This site on the flagellar protein FliL from Nitrincola poses a mixed chemical problem. A binder must cover a small nonpolar patch of isoleucine, alanine and proline while accommodating the charged and amide side chains around it, which are costly to take out of water without a new partner. The binder here is a nanobody. All its structures and binding outcomes are computer predictions, not measurements.

The target sequence is: MKLRLLLGLALILCVGQAQAQEYPGYVELKPFTTNFGQVQSGPLRFVKAEVTLQVAENGSRLDVDKHLPHIRNELVFLFLEQGERDLSTIESQSLLAQKALNSVQRLLIEETGAPQISDLFFTSLVAQ

The starting nanobody is: EVQLVESGGGLVQAGGSLRLSCVASGITISGDILAWYRQPPGNERDWVATITTRRTGYADSVKGRFTVSRDNAKNTLYLQMNSLEPEDTATYYCWDLPNNIWGQGTLVTVSS

Predicted structure:
């Protein structure tokens, strides 16, 4: 145990670095706040979003990074189409994430010819 | 009912060819972004090819061997697969991106 423990600690550090050959690749958007809702009754509503994109195994991290401003604008537009119910539950947020994934994949296919990402996560989604 | 139905899969020897079809009903796919994905046994679904009104795109693993096309009059998406390799063994799915609709898949098995 003593020798294996010391070798285990060293292997953990080395293995962590050596095991990074194949990764799904994550790109985080800078956190942003935007209005949501199409209905203009009552006060303005805001959502703060933290979004992570999973680069597909056959995707290009560089093509995703190049289009981050466009991707963020696409998501802002998507939120303007949402009501309170679309943000209020885990189920509705899951449906919204799928809708966001489709919208970003559409953008990337039109701009680059490939979807580039395989998934999109709201790592935080808070309406005010 | 809206659906996409893939067909044309089967067992083929390495080096062979297959043509997959994806017929849409209940929706018109003319002008849509359409794609082919595949799911190898025990693996996640991977992108294969995309067609838009302006361009096609292909995963590196299939470039030069596969060709995506569509026939708007028949409301059908195609994938011509040539020079098949055992690594191409998968269930192939078509996807209509604007409507987020998937077909049920067609199995392609490439034997050596």
């Amino acid at each position: 145990m003593k020798l294996r423990l010391l070798l285990g600690l060293a292997l953990i550090l080395c293995v962590g670095q050596a095991q990074a050959q194949e990764y799904p690749g994550y790109v985080e958007l800078k956190p942003f706040t935007t209005n949501f809702g199409q209905v203009q009754s009552g006060p303005l509503r805001f959502v703060k979003a933290e979004v992570t994109l999973q680069v597909a195994e056959n995707g290009s991290r560089l093509d995703v990074d190049k289009h981050l401003p466009h991707i963020r604008n696409e998501l802002v537009f998507l939120f303007l189409e949402q009501g309170e119910r679309d943000l209020s539950t885990i189920e509705s947020q899951s449906l919204l994430a799928q809708k966001a994934l489709n919208s970003v994949q559409r953008l990337l296919i039109e701009e680059t010819g490939a979807p580039q990402i395989s998934d999109l996560f709201f790592t935080s989604l808070v309406a005010q | 009912e809206v659906q996409l139905v893939e067909s044309g899969g089967g067992l083929v020897q390495a080096g062979g060819s297959l043509r997959l079809s994806c017929v849409a009903s209940g929706i018109t796919i003319s002008g849509d972004i359409l794609a082919w994905y595949r799911q190898p046994p025990g693996n996640e679904r991977d992108w294969v090819a995309t067609i838009t009104t302006r361009r096609t795109g292909y995963a590196d693993s299939v470039k030069g061997r596969f060709t995506v096309s569509r026939d708007n009059a028949k409301n059908t998406l195609y994938l011509q697969m040539n020079s098949l390799e055992p690594e191409d063994t998968a269930t192939y799915y078509c996807w209509d991106l604007p409507n987020n609709i998937w077909g049920q898949g067609t199995l392609v098995t490439v034997s050596s």

Numbering runs sequentially along each chain, not by an antibody scheme, and every mutation is in the binder. The starting design is the first baseline. Its Ile33 in CDR1 rests against the target's helical residues Arg106, Ile109 and Glu110. In CDR2, Thr50 meets target Ile109, and Arg54 hydrogen-bonds to the backbone of target Glu110. Leu97 in CDR3 lies against target Gln105 and Arg106. Framework Trp47 covers the target's loop residues Ala114 and Pro115 and makes a backbone hydrogen bond to target Asn58.

Can S30A with R55K be regarded as beneficial for engaging the target? No, the pair is predicted to be highly detrimental. Ser30 in CDR1 has no lasting contact, and Arg55 in CDR2 only grazes the target from Ile109 to Gly113. The variant cannot be placed reliably on FliL, and such light contacts do not explain why.

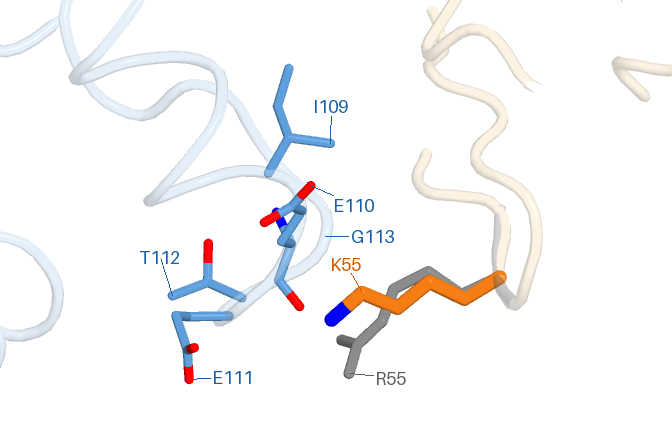
R55K is overlaid on the earlier pose, with the old side chain gray, the new one orange and target Ile109 through Gly113 blue. Only one of the repeated predictions is pictured each time, with dashes for its possible hydrogen bonds; the text follows the consensus of the predictions, so the two can differ.

Is the D32N variant worse at binding than the baseline? Yes, it is predicted to be far worse. The mutation removes a negative charge from CDR1 with little change in shape, and no dependable binding mode remains. Asp32 has no regular target partner, so the contacts leave this unexplained.

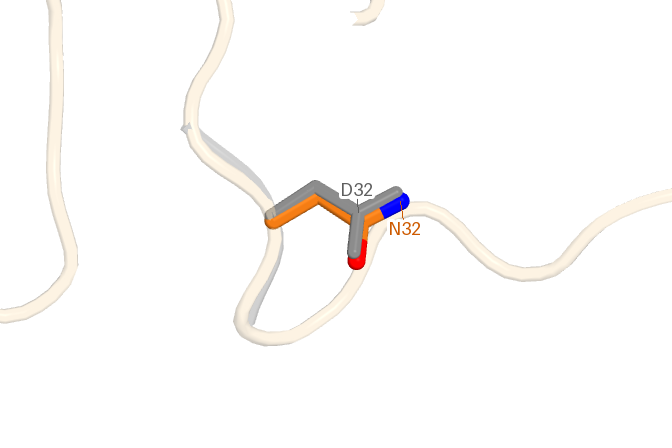
D32N is overlaid on the earlier pose, with no target residue near enough to draw.

If I33Y and T50R go into the binder, is the complex more or less stable? Much less stable, as modelled. Ile33 and Thr50 both sit against target Ile109, and the variant finds no clear seat. Larger side chains may crowd this patch, though neither mutation can be blamed alone.

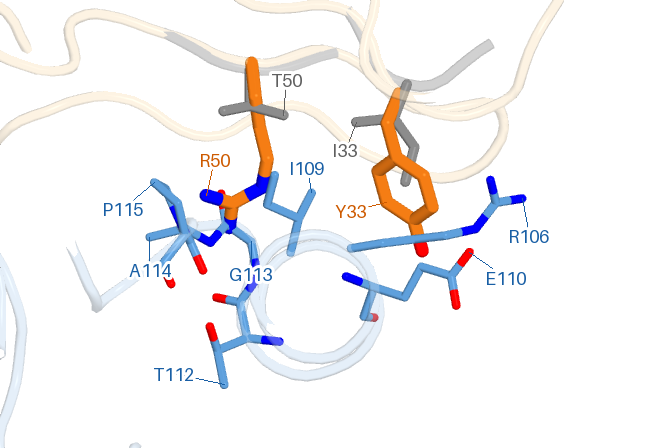
I33Y and T50R are overlaid on the earlier pose near target Arg106, Ile109, Glu110 and Thr112 through Pro115.

Does R55S with L97W tend to improve or spoil binding? It is predicted to spoil it badly, leaving the binder's placement uncertain. Serine shortens a peripheral CDR2 side chain, while tryptophan replaces the leucine lying against target Gln105 and Arg106. The indole may be too bulky there, but the two effects are not separated.

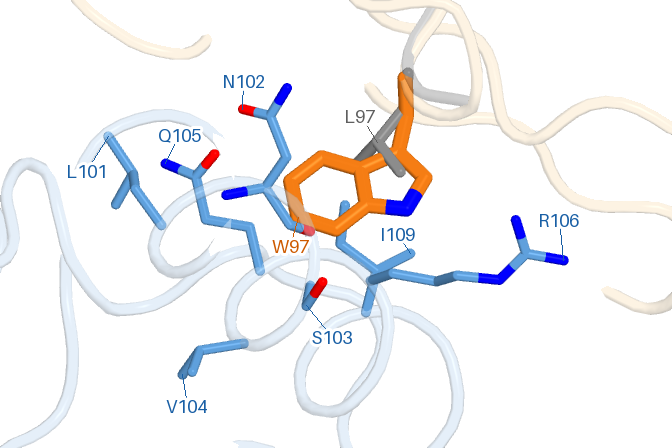
L97W is overlaid on the earlier pose beside target Leu101 through Arg106 and Ile109.

Can I33W with T50N be considered helpful for binding? No, the computed effect is strongly detrimental. Both binder residues resting on target Ile109 change again, and no convincing complex emerges. A large ring and a more polar amide plausibly suit that aliphatic side chain less well than isoleucine and threonine.

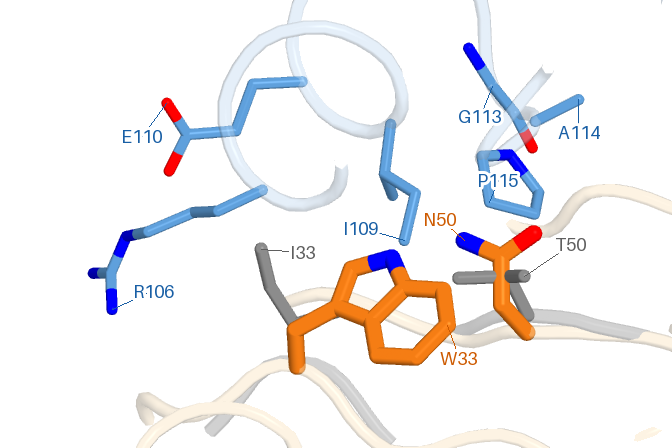
I33W and T50N are overlaid on the earlier pose near target Arg106, Ile109, Glu110 and Gly113 through Pro115.

Does the R55I variant bind less well than the baseline? No, it is predicted to bind far better, and it becomes the baseline. Like arginine, Ile55 only brushes target Ile109, Glu110 and Gly113, so its contacts alone do not explain the gain. A compact, branched, nonpolar side chain may suit the edge of the patch or steady CDR2.

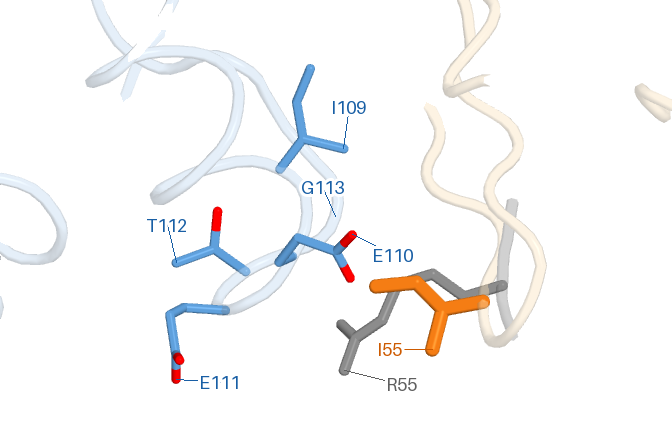
R55I is shown beside target Ile109 through Gly113.

With G57P and A59P in CDR2, is the complex more or less stable? Much less stable, by prediction. Pro57 presses against target Gly113, which glycine only skims, and position 59 stays in faint contact with target Asn58. Elsewhere, Ile33 loses its packing against target Ile109, and Trp47 loses its hydrogen bond to target Asn58. The rigid prolines may shift the binder, trading central contacts for a peripheral one.

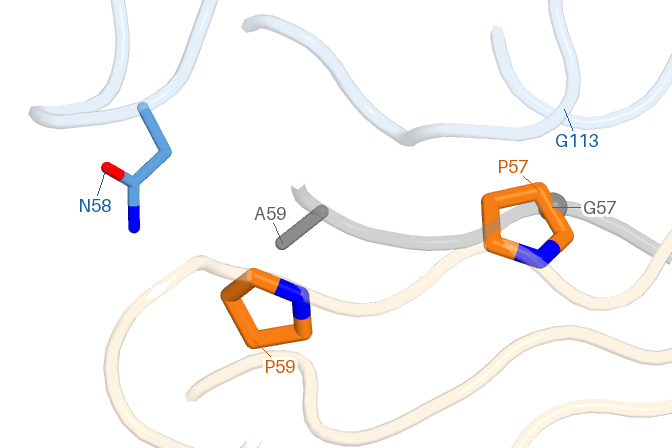
G57P and A59P are shown with target Asn58 and Gly113.

Is A59H likely to improve or spoil binding? It is expected to spoil it severely. Ala59 lies just within reach of target Asn58, and with histidine the binder has no well-defined position. As with proline, the local structure may not accommodate the ring.

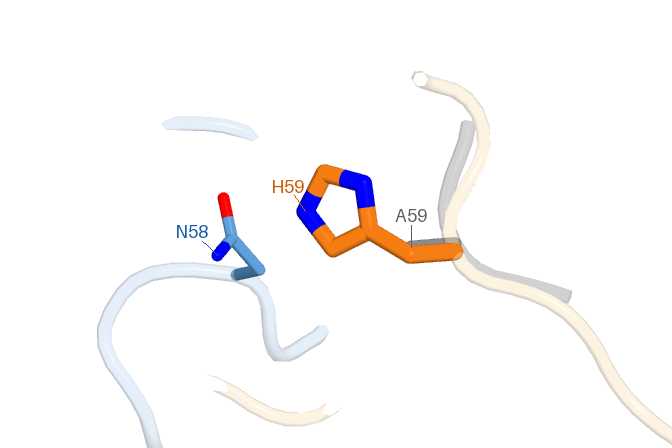
A59H is shown next to target Asn58.

Can I55Y with L97Y be counted as beneficial? No, it is predicted to be very harmful. In the current baseline, Leu97 nestles against target Asn102 and Arg106, with a backbone hydrogen bond to the former, while Ile55 skims the rim. With two tyrosines, no trustworthy arrangement appears. Aromatic bulk at either position could be responsible.

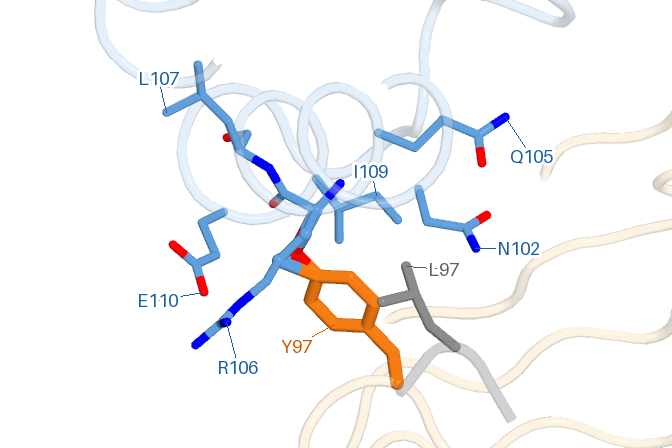
L97Y is shown among target Asn102, Gln105, Arg106, Leu107, Ile109 and Glu110.

Is the L97A variant a poorer binder than the baseline? Yes, its predicted binding is worse. Ala97 keeps the backbone hydrogen bond to target Asn102 and still meets Arg106, but no longer packs against Asn102. Closer contact between binder Ile55 and target Gly113 does not compensate. Leucine's extra carbons probably supply useful coverage of the helix.

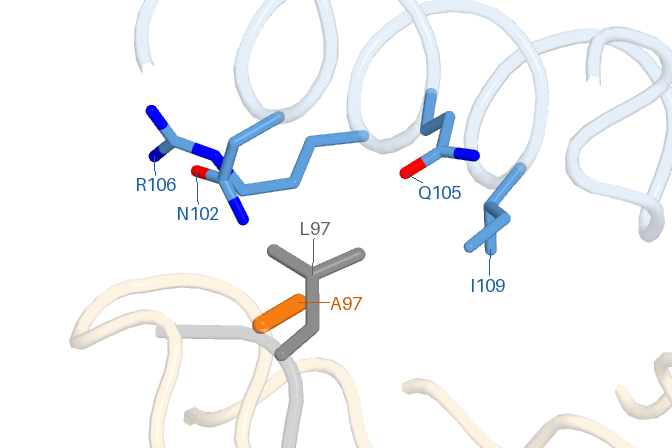
L97A is shown with target Asn102, Gln105, Arg106 and Ile109.

If G57N goes into the binder, does the complex gain or lose stability? It loses a great deal in the model, and the binding geometry becomes uncertain. Gly57 lightly touches target Gly113. There may be little room for a side chain, or CDR2 may need glycine's backbone freedom.

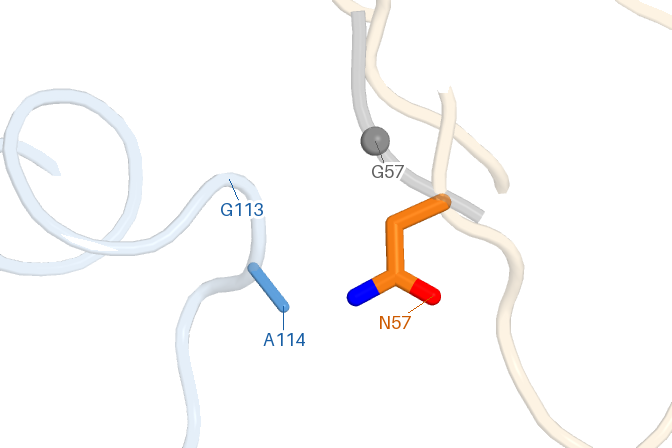
G57N is shown beside target Gly113 and Ala114.

Does T52L tend to help or hurt binding? It is computed to hurt it greatly. Thr52 in CDR2 makes only glancing contact with target Ile109 and Glu110, and the leucine variant lacks a settled orientation. Added bulk or the lost hydroxyl could matter, but the contacts do not decide this.

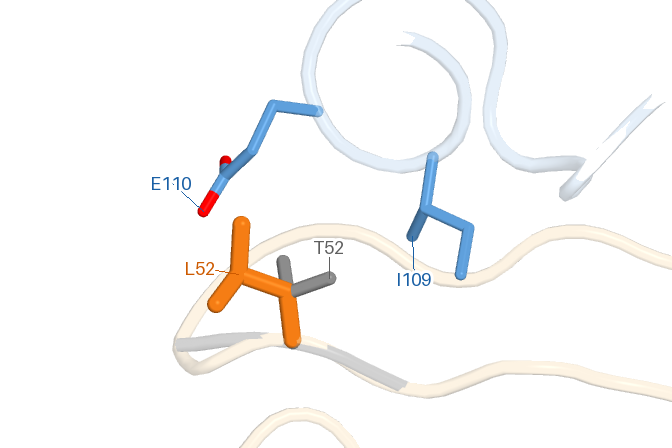
T52L is overlaid on the earlier pose near target Ile109 and Glu110.

Can T50D with L97F be regarded as good for engaging FliL? No, the prediction is strongly unfavorable, with no reliable docking. Aspartate brings a charge to where Thr50 meets the target's nonpolar Ile109, and phenylalanine brings a ring to where Leu97 fits against target Asn102 and Arg106. Either could be costly.

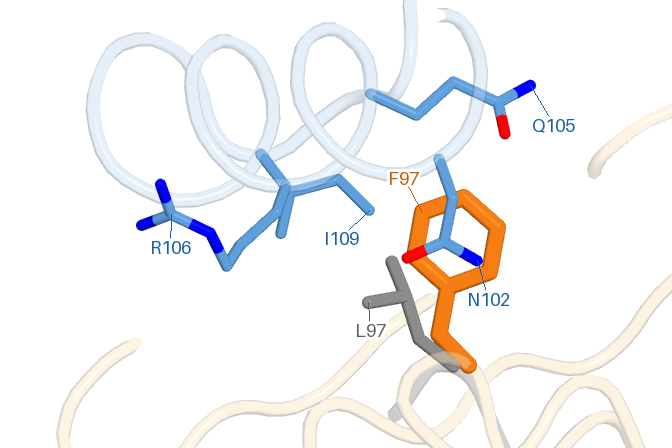
L97F is overlaid on the earlier pose beside target Asn102, Gln105, Arg106 and Ile109.

Is the variant with P98D and N99Y worse at binding than the baseline? No, it is predicted to be better, and both mutations join the baseline. Neither original CDR3 residue holds a lasting contact. Asp98 now forms a salt bridge with target Arg106, while Tyr99 has no consistent partner. Charge pairing is a plausible explanation, although neither mutation is tested alone.

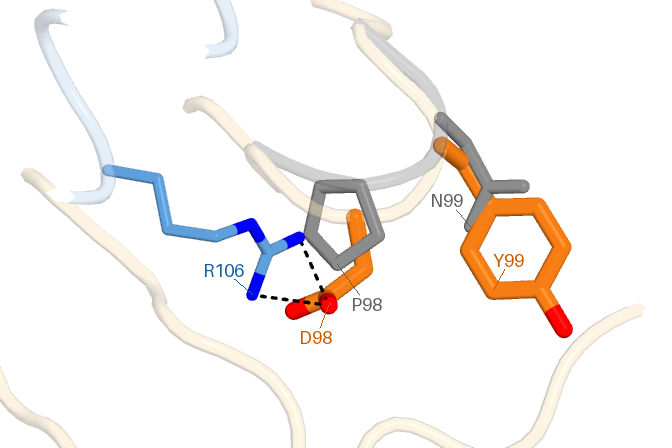
P98D and N99Y are shown with target Arg106.

If G57K and W95Q are introduced, is the complex more or less stable? Far less stable, according to the prediction, with no clear binding mode. Lysine adds a long, charged chain near target Gly113, at a position where asparagine also fares badly. Glutamine replaces a CDR3 ring that grazes target Asn102, Gln105 and Ile109 and may support its own loop. Their separate shares are unknown.

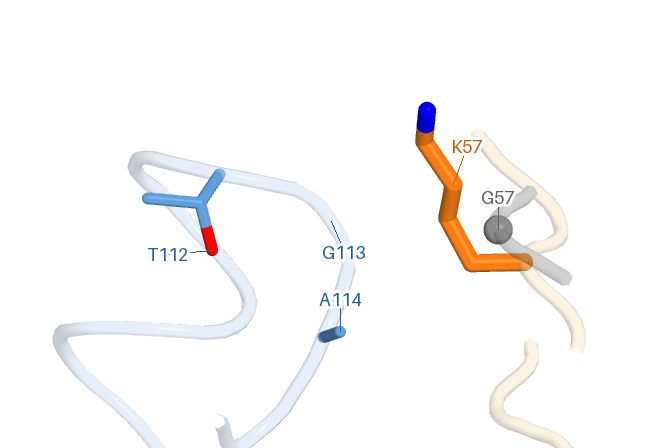
G57K is shown near target Thr112, Gly113 and Ala114.

Does W95Y with L97T tend to improve or spoil binding? It is predicted to spoil it greatly. Tyr95 gains a hydrogen bond to target Asn102, Thr97 gains one to target Arg106, and binder Ile33 now leans on that arginine. Position 97 keeps its backbone bond but loses packing against target Asn102 and Gln105. The new bonds, which compete with water, may not repay the lost nonpolar coverage.

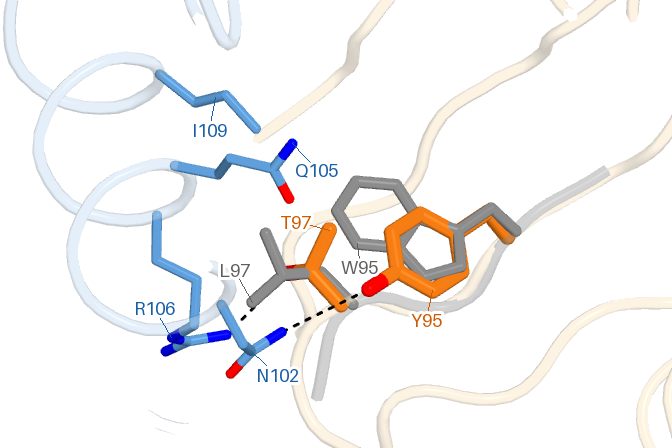
W95Y and L97T are shown with target Asn102, Gln105, Arg106 and Ile109.

The best design overall carries R55I, P98D and N99Y. It is predicted to bind far better than the start, and its interface is modelled with confidence.

Its sequence is: EVQLVESGGGLVQAGGSLRLSCVASGITISGDILAWYRQPPGNERDWVATITTRITGYADSVKGRFTVSRDNAKNTLYLQMNSLEPEDTATYYCWDLDYNIWGQGTLVTVSS

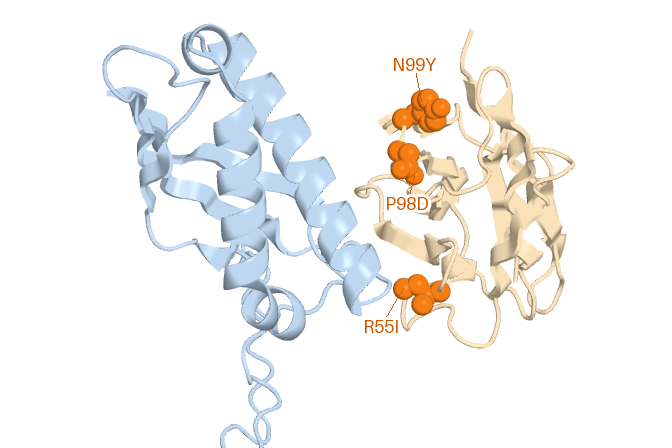
The whole final complex shows the target in pale blue and the binder in pale orange, with the side chains from R55I, P98D and N99Y as orange spheres.

Against this target, the predictions favor modestly sized side chains along the helix: binder Ile33 and Thr50 over target Ile109, and binder Leu97 against target Asn102, Gln105 and Arg106. Around them, the best design keeps Trp47 over target Ala114 and Pro115, along with hydrogen bonds from binder Trp47, Arg54 and Leu97 to target Asn58, Glu110 and Asn102, respectively. At the binder's rim, the predictions favor isoleucine over arginine at 55, and Asp98, accompanied by Tyr99, opposite target Arg106. Binder Asp46 remains near the like-charged target Glu57, a possible repulsion that is untested.

The predictions also favor leaving the binder's Asp32, Thr52, Gly57 and Ala59 alone, and probably Trp95, despite their faint or absent contacts. They argue against shrinking Leu97 and, on the evidence of paired mutations only, against aromatic rings at 33 or 97, charged or amide side chains at 50, and prolines at 57 and 59.